# Reshaping a nanobody's interface with a PilT domain protein

The surface covered by this nanobody lies on a PilT domain protein from the Patescibacteria group. It is a mostly helical patch in which nonpolar side chains sit among charged ones and beside exposed backbone. All structures and binding effects described here are model predictions, and experiments could give different answers.

Target sequence: MNRAIVDTNALVGFLVRGESALDYGLQKYDQLVVPTQVIFEAVYILGKEYGVDRGELVDLIVKVLRQDRIESERVIVLNTLLKYRDNRNLSLVDCYLWGLAQEMKCDILTADKKLAKHLLK

Starting nanobody: QVQLVESGGGLVQAGGSLRLSCAASGFTDSTYNAYWYRQAPGKEREWVAAILSSGGFTEYADSVKGRFTISRDNAKNTVYLQMNSLKPEDTAVYYCYVFNDGTYWGQGTQVTVSA

Co-folded model of the target and the binder:
Amino acid sequence: MNRAIVDTNALVGFLVRGESALDYGLQKYDQLVVPTQVIFEAVYILGKEYGVDRGELVDLIVKVLRQDRIESERVIVLNTLLKYRDNRNLSLVDCYLWGLAQEMKCDILTADKKLAKHLLK
Amino acid sequence: QVQLVESGGGLVQAGGSLRLSCAASGFTDSTYNAYWYRQAPGKEREWVAAILSSGGFTEYADSVKGRFTISRDNAKNTVYLQMNSLKPEDTAVYYCYVFNDGTYWGQGTQVTVSA
């Protein structure tokens, strides 16, 4: 089984311009690995540099992550992205902490009372 | 069963205009992103413009900014490329490309701009 790691430029180029690197990778490799760090960088670039609305950028990334041969922290990242879409006052990292805590069934250690209260919502 | 059909290409003099259409069928809704690419003879295929599913985000290659406009009519599942102030350098086969649950290409439409 051969695998390749997707970098941020390949992911963003595909999402914004339909660039063929990702599509070519899906034809050549058995699995494409999309690291969580790459997903988060793509969210930042789409939002801040391209001005894509939060709802639309989440929908774009979710479409990619649901493809069978895309490997990621799928459950955690999908929950993170959906929480992020639905809660415009949360940062992406806060949503990831929430998603991770849900999957691992554990608490979040934080000194930020506003964050703790916010994540309970 | 997804099909993309481009139309609207042809021969036009420099400074003229053309409007390309890409009719998409086989989708159950309008949640696809759409793109125009072009390929001139002896050149690699190049990206021209993008429009995301909502129609609220568009992006253009520097070589066409201010002259070309991408748009979509989601009720008709059709994507358009309005090409104004055409130059001989715009001569190419123009391809419609969409992304949804997979990637799909049209067969292309020829645009020829004479001096």
């Amino acid at each position: 089984m051969n695998r390749a790691i997707v970098d941020t430029n390949a992911l963003v180029g595909f999402l914004v311009r339909g660039e063929s690197a990702l599509d070519y990778g899906l034809q050549k490799y058995d699995q494409l690995v999309v690291p969580t760090q790459v997903i988060f960088e793509a969210v930042y670039i789409l939002g801040k540099e391209y001005g894509v609305d939060r709802g639309e950028l989440v929908d774009l990334i979710v479409k990619v992550l649901r493809q069978d041969r895309i490997e990621s922290e799928r459950v955690i990242v999908l929950n993170t992205l959906l929480k992020y879409r639905d809660n415009r006052n949360l940062s992406l990292v806060d949503c990831y902490l929430w998603g991770l805590a849900q999957e691992m069934k554990c608490d979040i250690l934080t000194a930020d009372k506003k964050l703790a209260k916010h994540l309970l919502k | 069963q997804v099909q993309l059909v481009e139309s609207g290409g042809g021969l036009v003099q420099a400074g003229g205009s053309l409007r390309l259409s890409c009719a998409a069928s086989g989708f159950t809704d309008s949640t696809y992103n759409a793109y125009w690419y072009r390929q001139a003879p002896g050149k690699e295929r190049e990206w021209v413009a993008a429009i995301l599913s909502s129609g609220g985000f568009t992006e253009y290659a520097d070589s066409v900014k201010g002259r070309f406009t991408i748009s979509r009519d989601n009720a008709k599942n059709t994507v358009y490329l309005q090409m104004n102030s055409l130059k001989p350098e715009d001569t190419a086969v123009y391809y419609c490309y969409v992304f949804n649950d997979g990637t799909y290409w049209g067969q292309g439409t020829q645009v020829t701009v004479s001096a």

Residues are numbered sequentially along each chain, without an antibody numbering scheme. The nanobody's CDR1 and framework meet target L15 to G18, where a helix runs into a loop. CDR2 covers target Y50, V52, E56 and L60, and CDR3 reaches target F14, D23, K63 and V64. Every mutation is in the nanobody, and each mutant is compared with the template, the best design so far.

## 1. S54G/F99Y

S54G/F99Y is expected to leave affinity about the same. In CDR2, glycine loses the serine side chain's hydrogen bond to target E56 but keeps the backbone one. In CDR3, tyrosine still touches target F14 and V64, and trades contact with K63 for a hydrogen bond to Q67. Gains and losses may cancel, and the template stays.

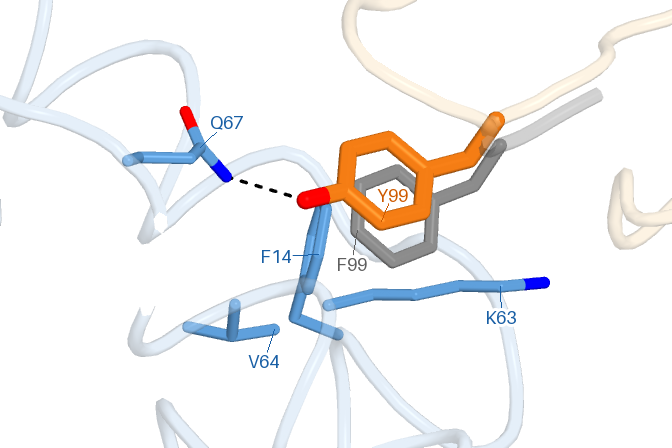
F99Y beside target F14, K63, V64 and Q67, with the old side chain gray, the new one orange and target residues blue. The close-ups each come from a single predicted structure, whose polar contacts are dashed; the text follows the consensus of the predictions, so the two can differ.

## 2. Y35D/F99L

A large drop in affinity is expected for Y35D/F99L. The model cannot place this mutant reliably, so only the old contacts offer clues. Y35, in CDR1, lies along target V16 to G18 and hydrogen-bonds to the L15 backbone, while F99 meets target F14, K63 and V64. Both rings go at once, so neither loss can be singled out.

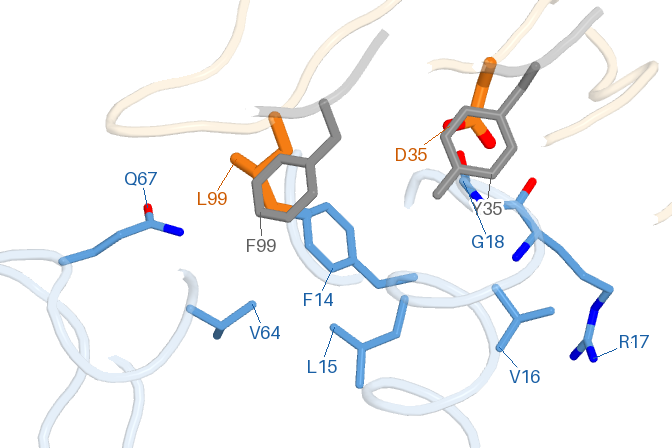
Y35D/F99L with target F14 to G18, V64 and Q67.

## 3. N33F/Y35R

With N33F/Y35R, expected affinity hardly moves. F33 rests against target L60, which asparagine only grazed. R35 hydrogen-bonds to the target F14 backbone and touches G18, but no longer covers V16 and R17. Neighboring contacts shift too, with nanobody Y37 losing its bond to the target R17 backbone. The new ring may offset these losses; the template is unchanged.

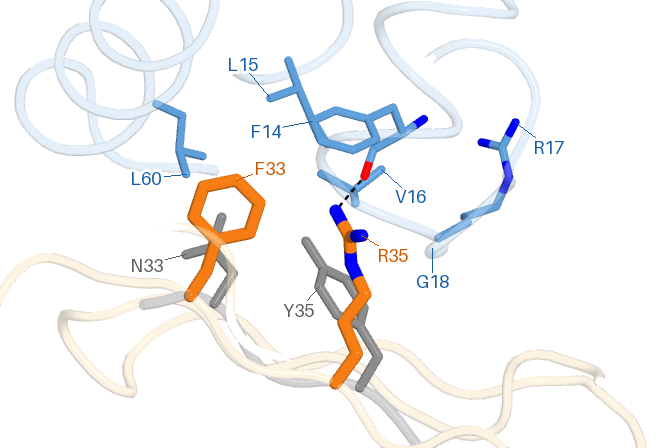
N33F/Y35R with target F14 to G18 and L60.

## 4. F57L

F57L is expected to reduce affinity. The CDR2 phenylalanine sits against target V16, Y50 and V52, and the mutant has no dependable modelled position. Leucine is also nonpolar, so the ring's size and flat shape probably matter here.

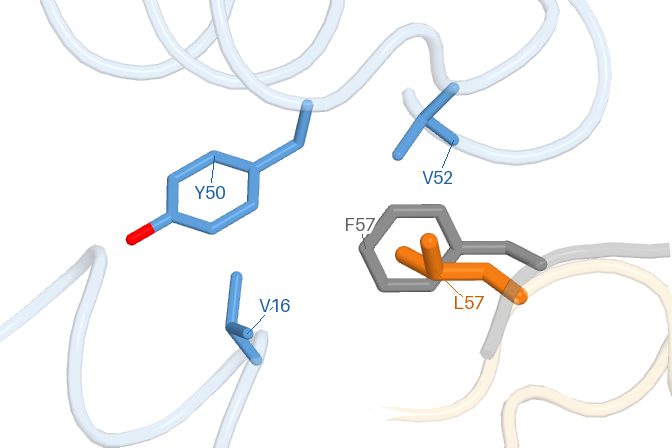
F57L with target V16, Y50 and V52.

## 5. L52F

L52F is expected to enhance affinity greatly. Leucine at this CDR2 position touches target V52, E56 and L60. Phenylalanine keeps those partners and extends to L15 and V16, while nanobody F99 gains contact with target L60. The larger ring seems to fill a hydrophobic space that leucine leaves partly open. This mutant becomes the template.

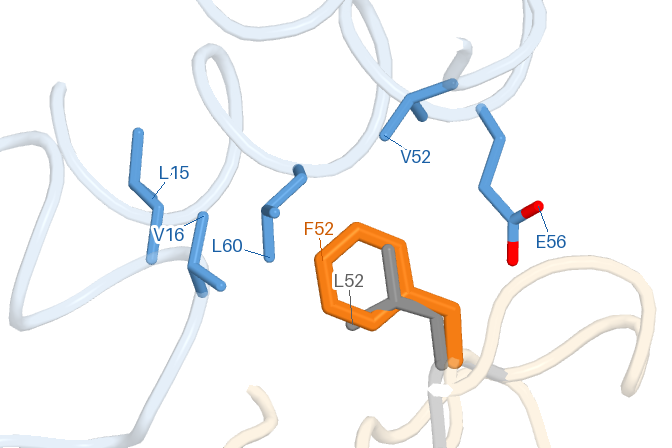
L52F with target L15, V16, V52, E56 and L60.

## 6. S30N/N33T

Affinity is expected to rise with S30N/N33T. In CDR1, position 30 has no lasting target contact before or after, and T33 only brushes target L60. Over in CDR3, however, N100 gains a hydrogen bond to target K63. The benefit may therefore be indirect, and cannot be assigned to either mutation. Both join the template.

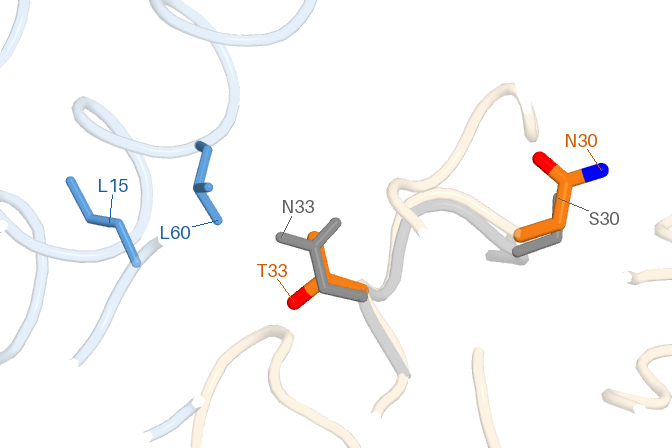
S30N/N33T with target L15 and L60.

## 7. G55Q

G55Q is expected to lower affinity. The CDR2 glycine just reaches target E56, and glutamine finds no stable partner. Contacts do not explain the loss, though glycine may permit a loop shape that glutamine strains.

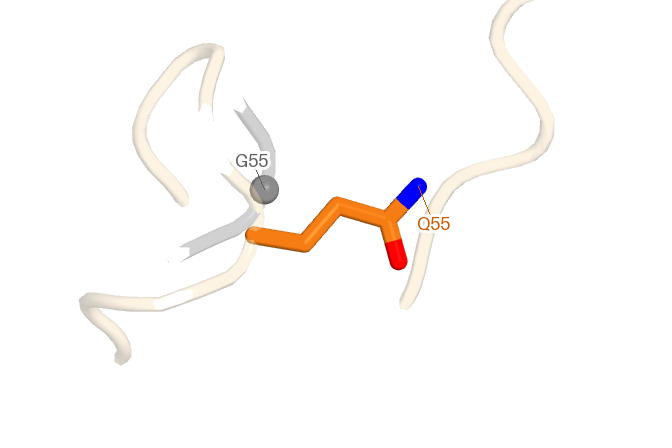
G55Q, with no target residue near enough to draw.

## 8. F99D

F99D is expected to reduce affinity sharply. In the template, F99 lies against target F14, L60, K63 and V64; the mutant cannot be positioned with confidence. A short, charged side chain is probably a poor substitute on this largely nonpolar patch, even with a lysine nearby.

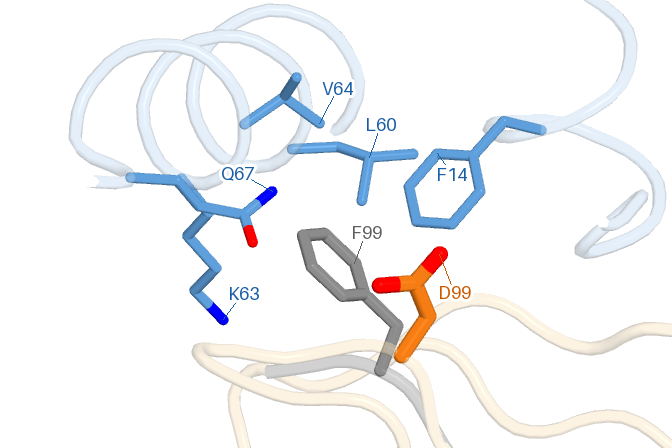
F99D laid onto the template's pose, with target F14, L60, K63, V64 and Q67.

## 9. F99N

For F99N, the expected loss of affinity is large. Asparagine retains only target F14 among the ring's partners, and nanobody F57 and T103 lose contact with target V16 and F14, respectively. Since asparagine is neutral, charge alone is unlikely to account for the aspartate result.

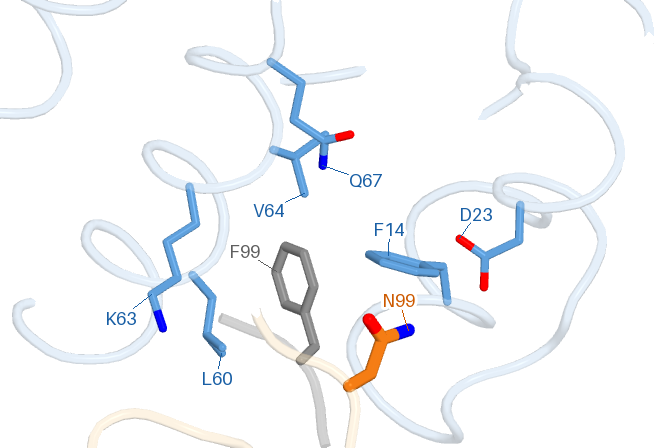
F99N with target F14, D23, L60, K63, V64 and Q67.

## 10. F99M

F99M is expected to weaken binding greatly. Methionine reaches target F14 and L60 but misses K63 and V64. Hydrophobic character appears insufficient: a slim, flexible chain does not span the patch as the ring does.

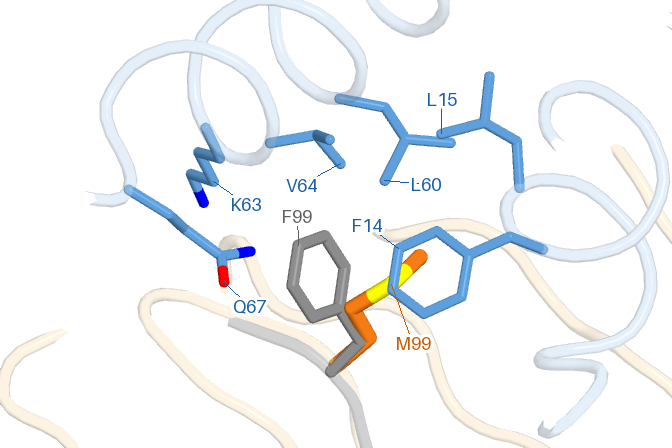
F99M with target F14, L15, L60, K63, V64 and Q67.

## 11. Y97H

Y97H is expected to enhance affinity. Like tyrosine, this CDR3 histidine leans on target G18 and hydrogen-bonds to its backbone. The smaller ring may fit the loop more comfortably, but the unchanged contacts leave the gain unexplained. H97 is carried into the template.

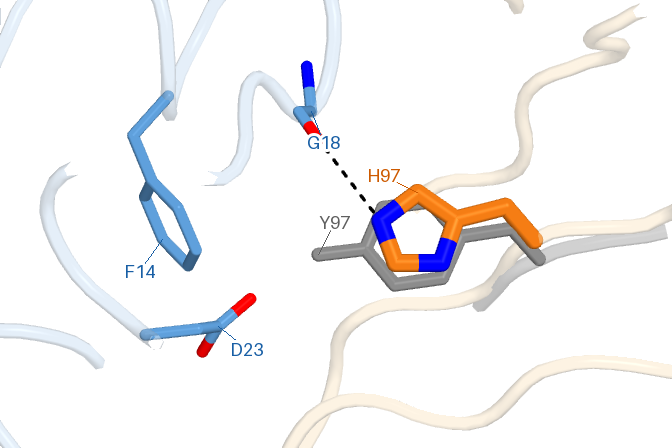
Y97H with target F14, G18 and D23.

## 12. S54A/F99Y

Weaker binding is expected from S54A/F99Y. Alanine keeps only the backbone hydrogen bond to target E56. Tyrosine holds target F14, L60 and V64, again exchanging K63 for a bond to Q67. Mutant 1 makes similar trades at no expected cost, but it differs in both template and residue 54, so the cause remains open.

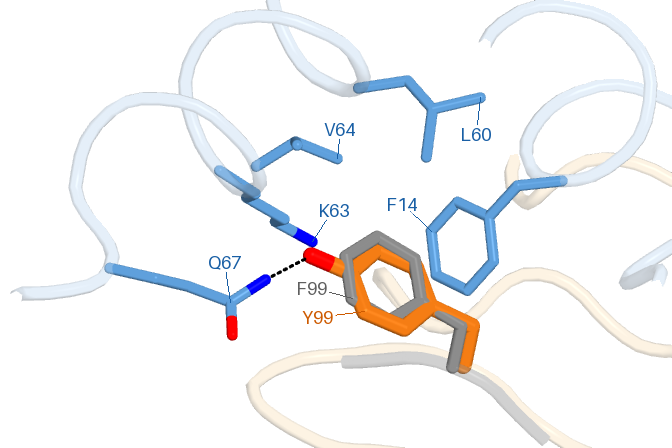
F99Y with target F14, L60, K63, V64 and Q67.

## 13. Y32Q

Y32Q has little expected effect on affinity. Either side chain at this CDR1 position merely skims target K63, suggesting that a ring at the margin contributes little. The template keeps Y32.

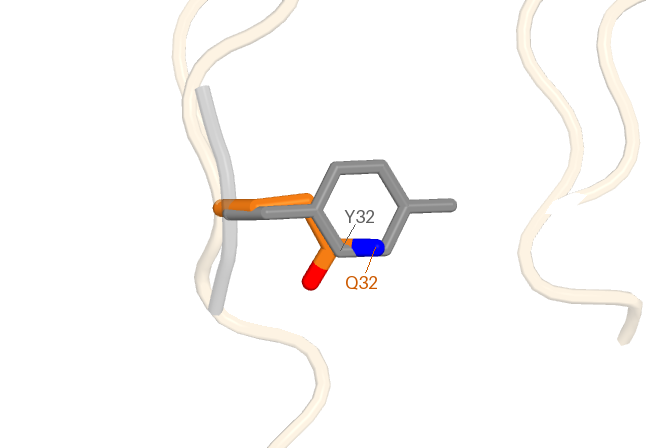
Y32Q, with no target residue within drawing range.

## 14. Y35E/E59L

Y35E/E59L is expected to reduce affinity severely, and the model finds no trustworthy placement. In the template, Y35 covers target V16 to G18 and hydrogen-bonds to the F14 and L15 backbone, while E59 in CDR2 touches target Y50. A carboxylate cannot donate hydrogen bonds to backbone carbonyls, which could disfavor both D35 and E35. Neither is tested alone, however.

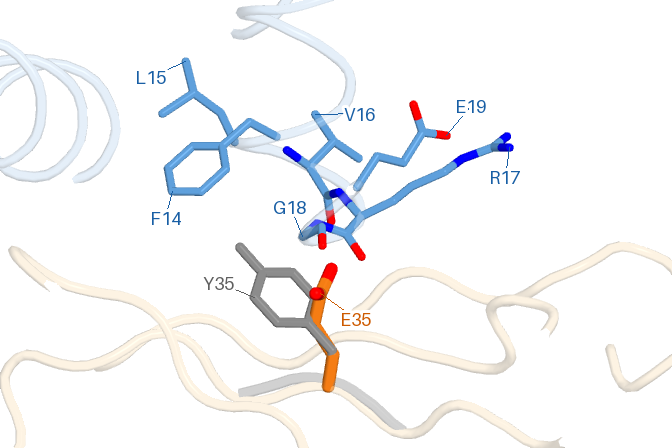
Y35E laid onto the template's pose, with target F14 to E19.

## 15. F57Y

F57Y is expected to decrease affinity. Tyrosine stays against target Y50 and V52 but loses V16, perhaps because its hydroxyl displaces the ring. Together with F57L, this suggests a site that prefers a side chain both aromatic and wholly nonpolar.

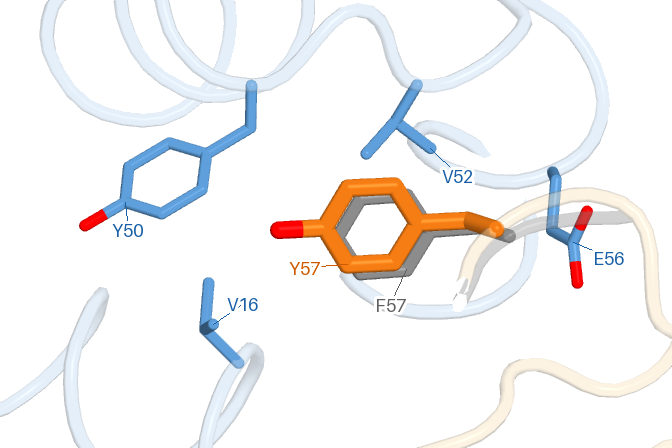
F57Y with target V16, Y50, V52 and E56.

## 16. Y35M/F99V

Expected affinity falls with Y35M/F99V. M35 touches target R17 and G18 but lacks tyrosine's hydrogen bonds. V99 meets target F14 and G18, giving up L60, K63 and V64. Target K63 loses hydrogen bonds from nanobody T31 and N100 but gains a salt bridge with nanobody D29. This rearrangement may explain why the decline is milder than for F99M alone.

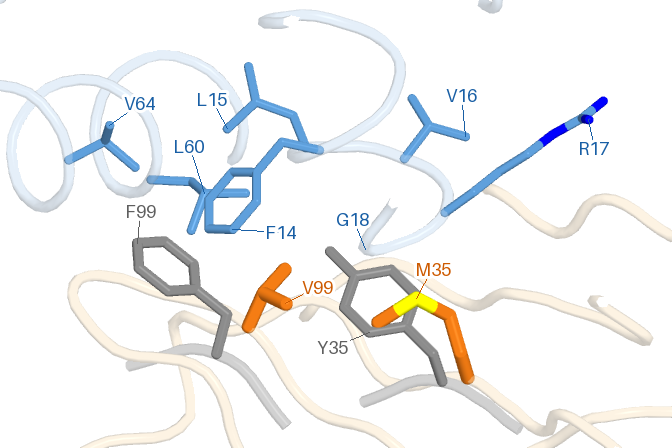
Y35M/F99V with target F14 to G18, L60 and V64.

## 17. S54N

S54N is expected to be roughly neutral for affinity. Asparagine preserves both backbone and side-chain hydrogen bonding to target E56, so one small donor seems able to replace another. The template keeps serine.

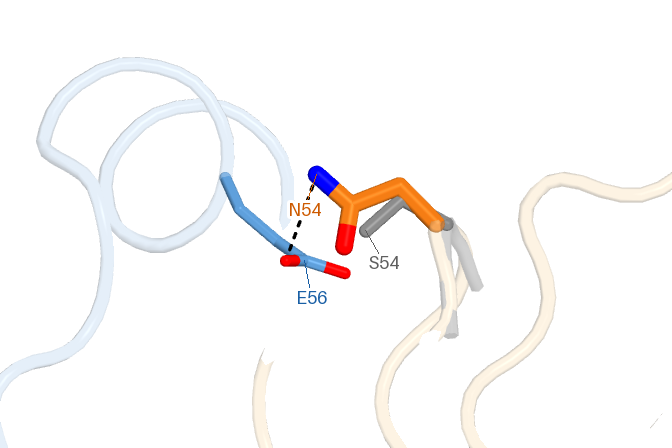
S54N with target E56.

## The final design

The best design is mutant 11, which carries S30N/N33T/L52F/Y97H. It is expected to bind far more tightly than the starting nanobody, and its interface is modelled with confidence.

Final nanobody: QVQLVESGGGLVQAGGSLRLSCAASGFTDNTYTAYWYRQAPGKEREWVAAIFSSGGFTEYADSVKGRFTISRDNAKNTVYLQMNSLKPEDTAVYYCHVFNDGTYWGQGTQVTVSA

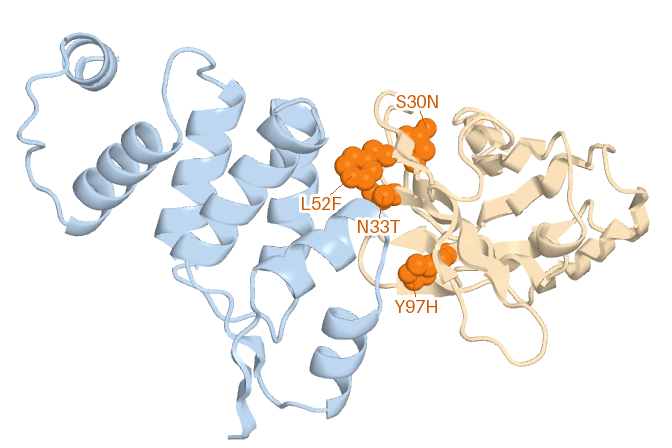
The final complex, with the target pale blue, the nanobody pale orange and side chains that differ from the start as orange spheres.

## What the target asks of a binder

The predictions favor phenylalanine at three nanobody positions. F52 fills the space among target L15, V16, V52 and L60; F57 covers target V16, Y50 and V52; and F99 spans target F14, L60, K63 and V64. They disfavor leucine or tyrosine at 57, and aspartate, asparagine or methionine at 99. Tyrosine at 99 remains ambiguous.

Along target F14 to G18, the predictions favor side chains that hydrogen-bond to backbone, supplied by nanobody Y35, Y37 and H97, with histidine preferred to tyrosine at 97. Acidic residues at 35 are best avoided, although that evidence comes only from double mutants.

Polar contacts complete the modelled interface: serine or asparagine at nanobody position 54 for target E56, nanobody T31 and N100 for target K63, and nanobody T103 for target D23. The predictions also favor the N30/T33 pair in CDR1 and glycine over glutamine at 55, even though these residues make little direct contact.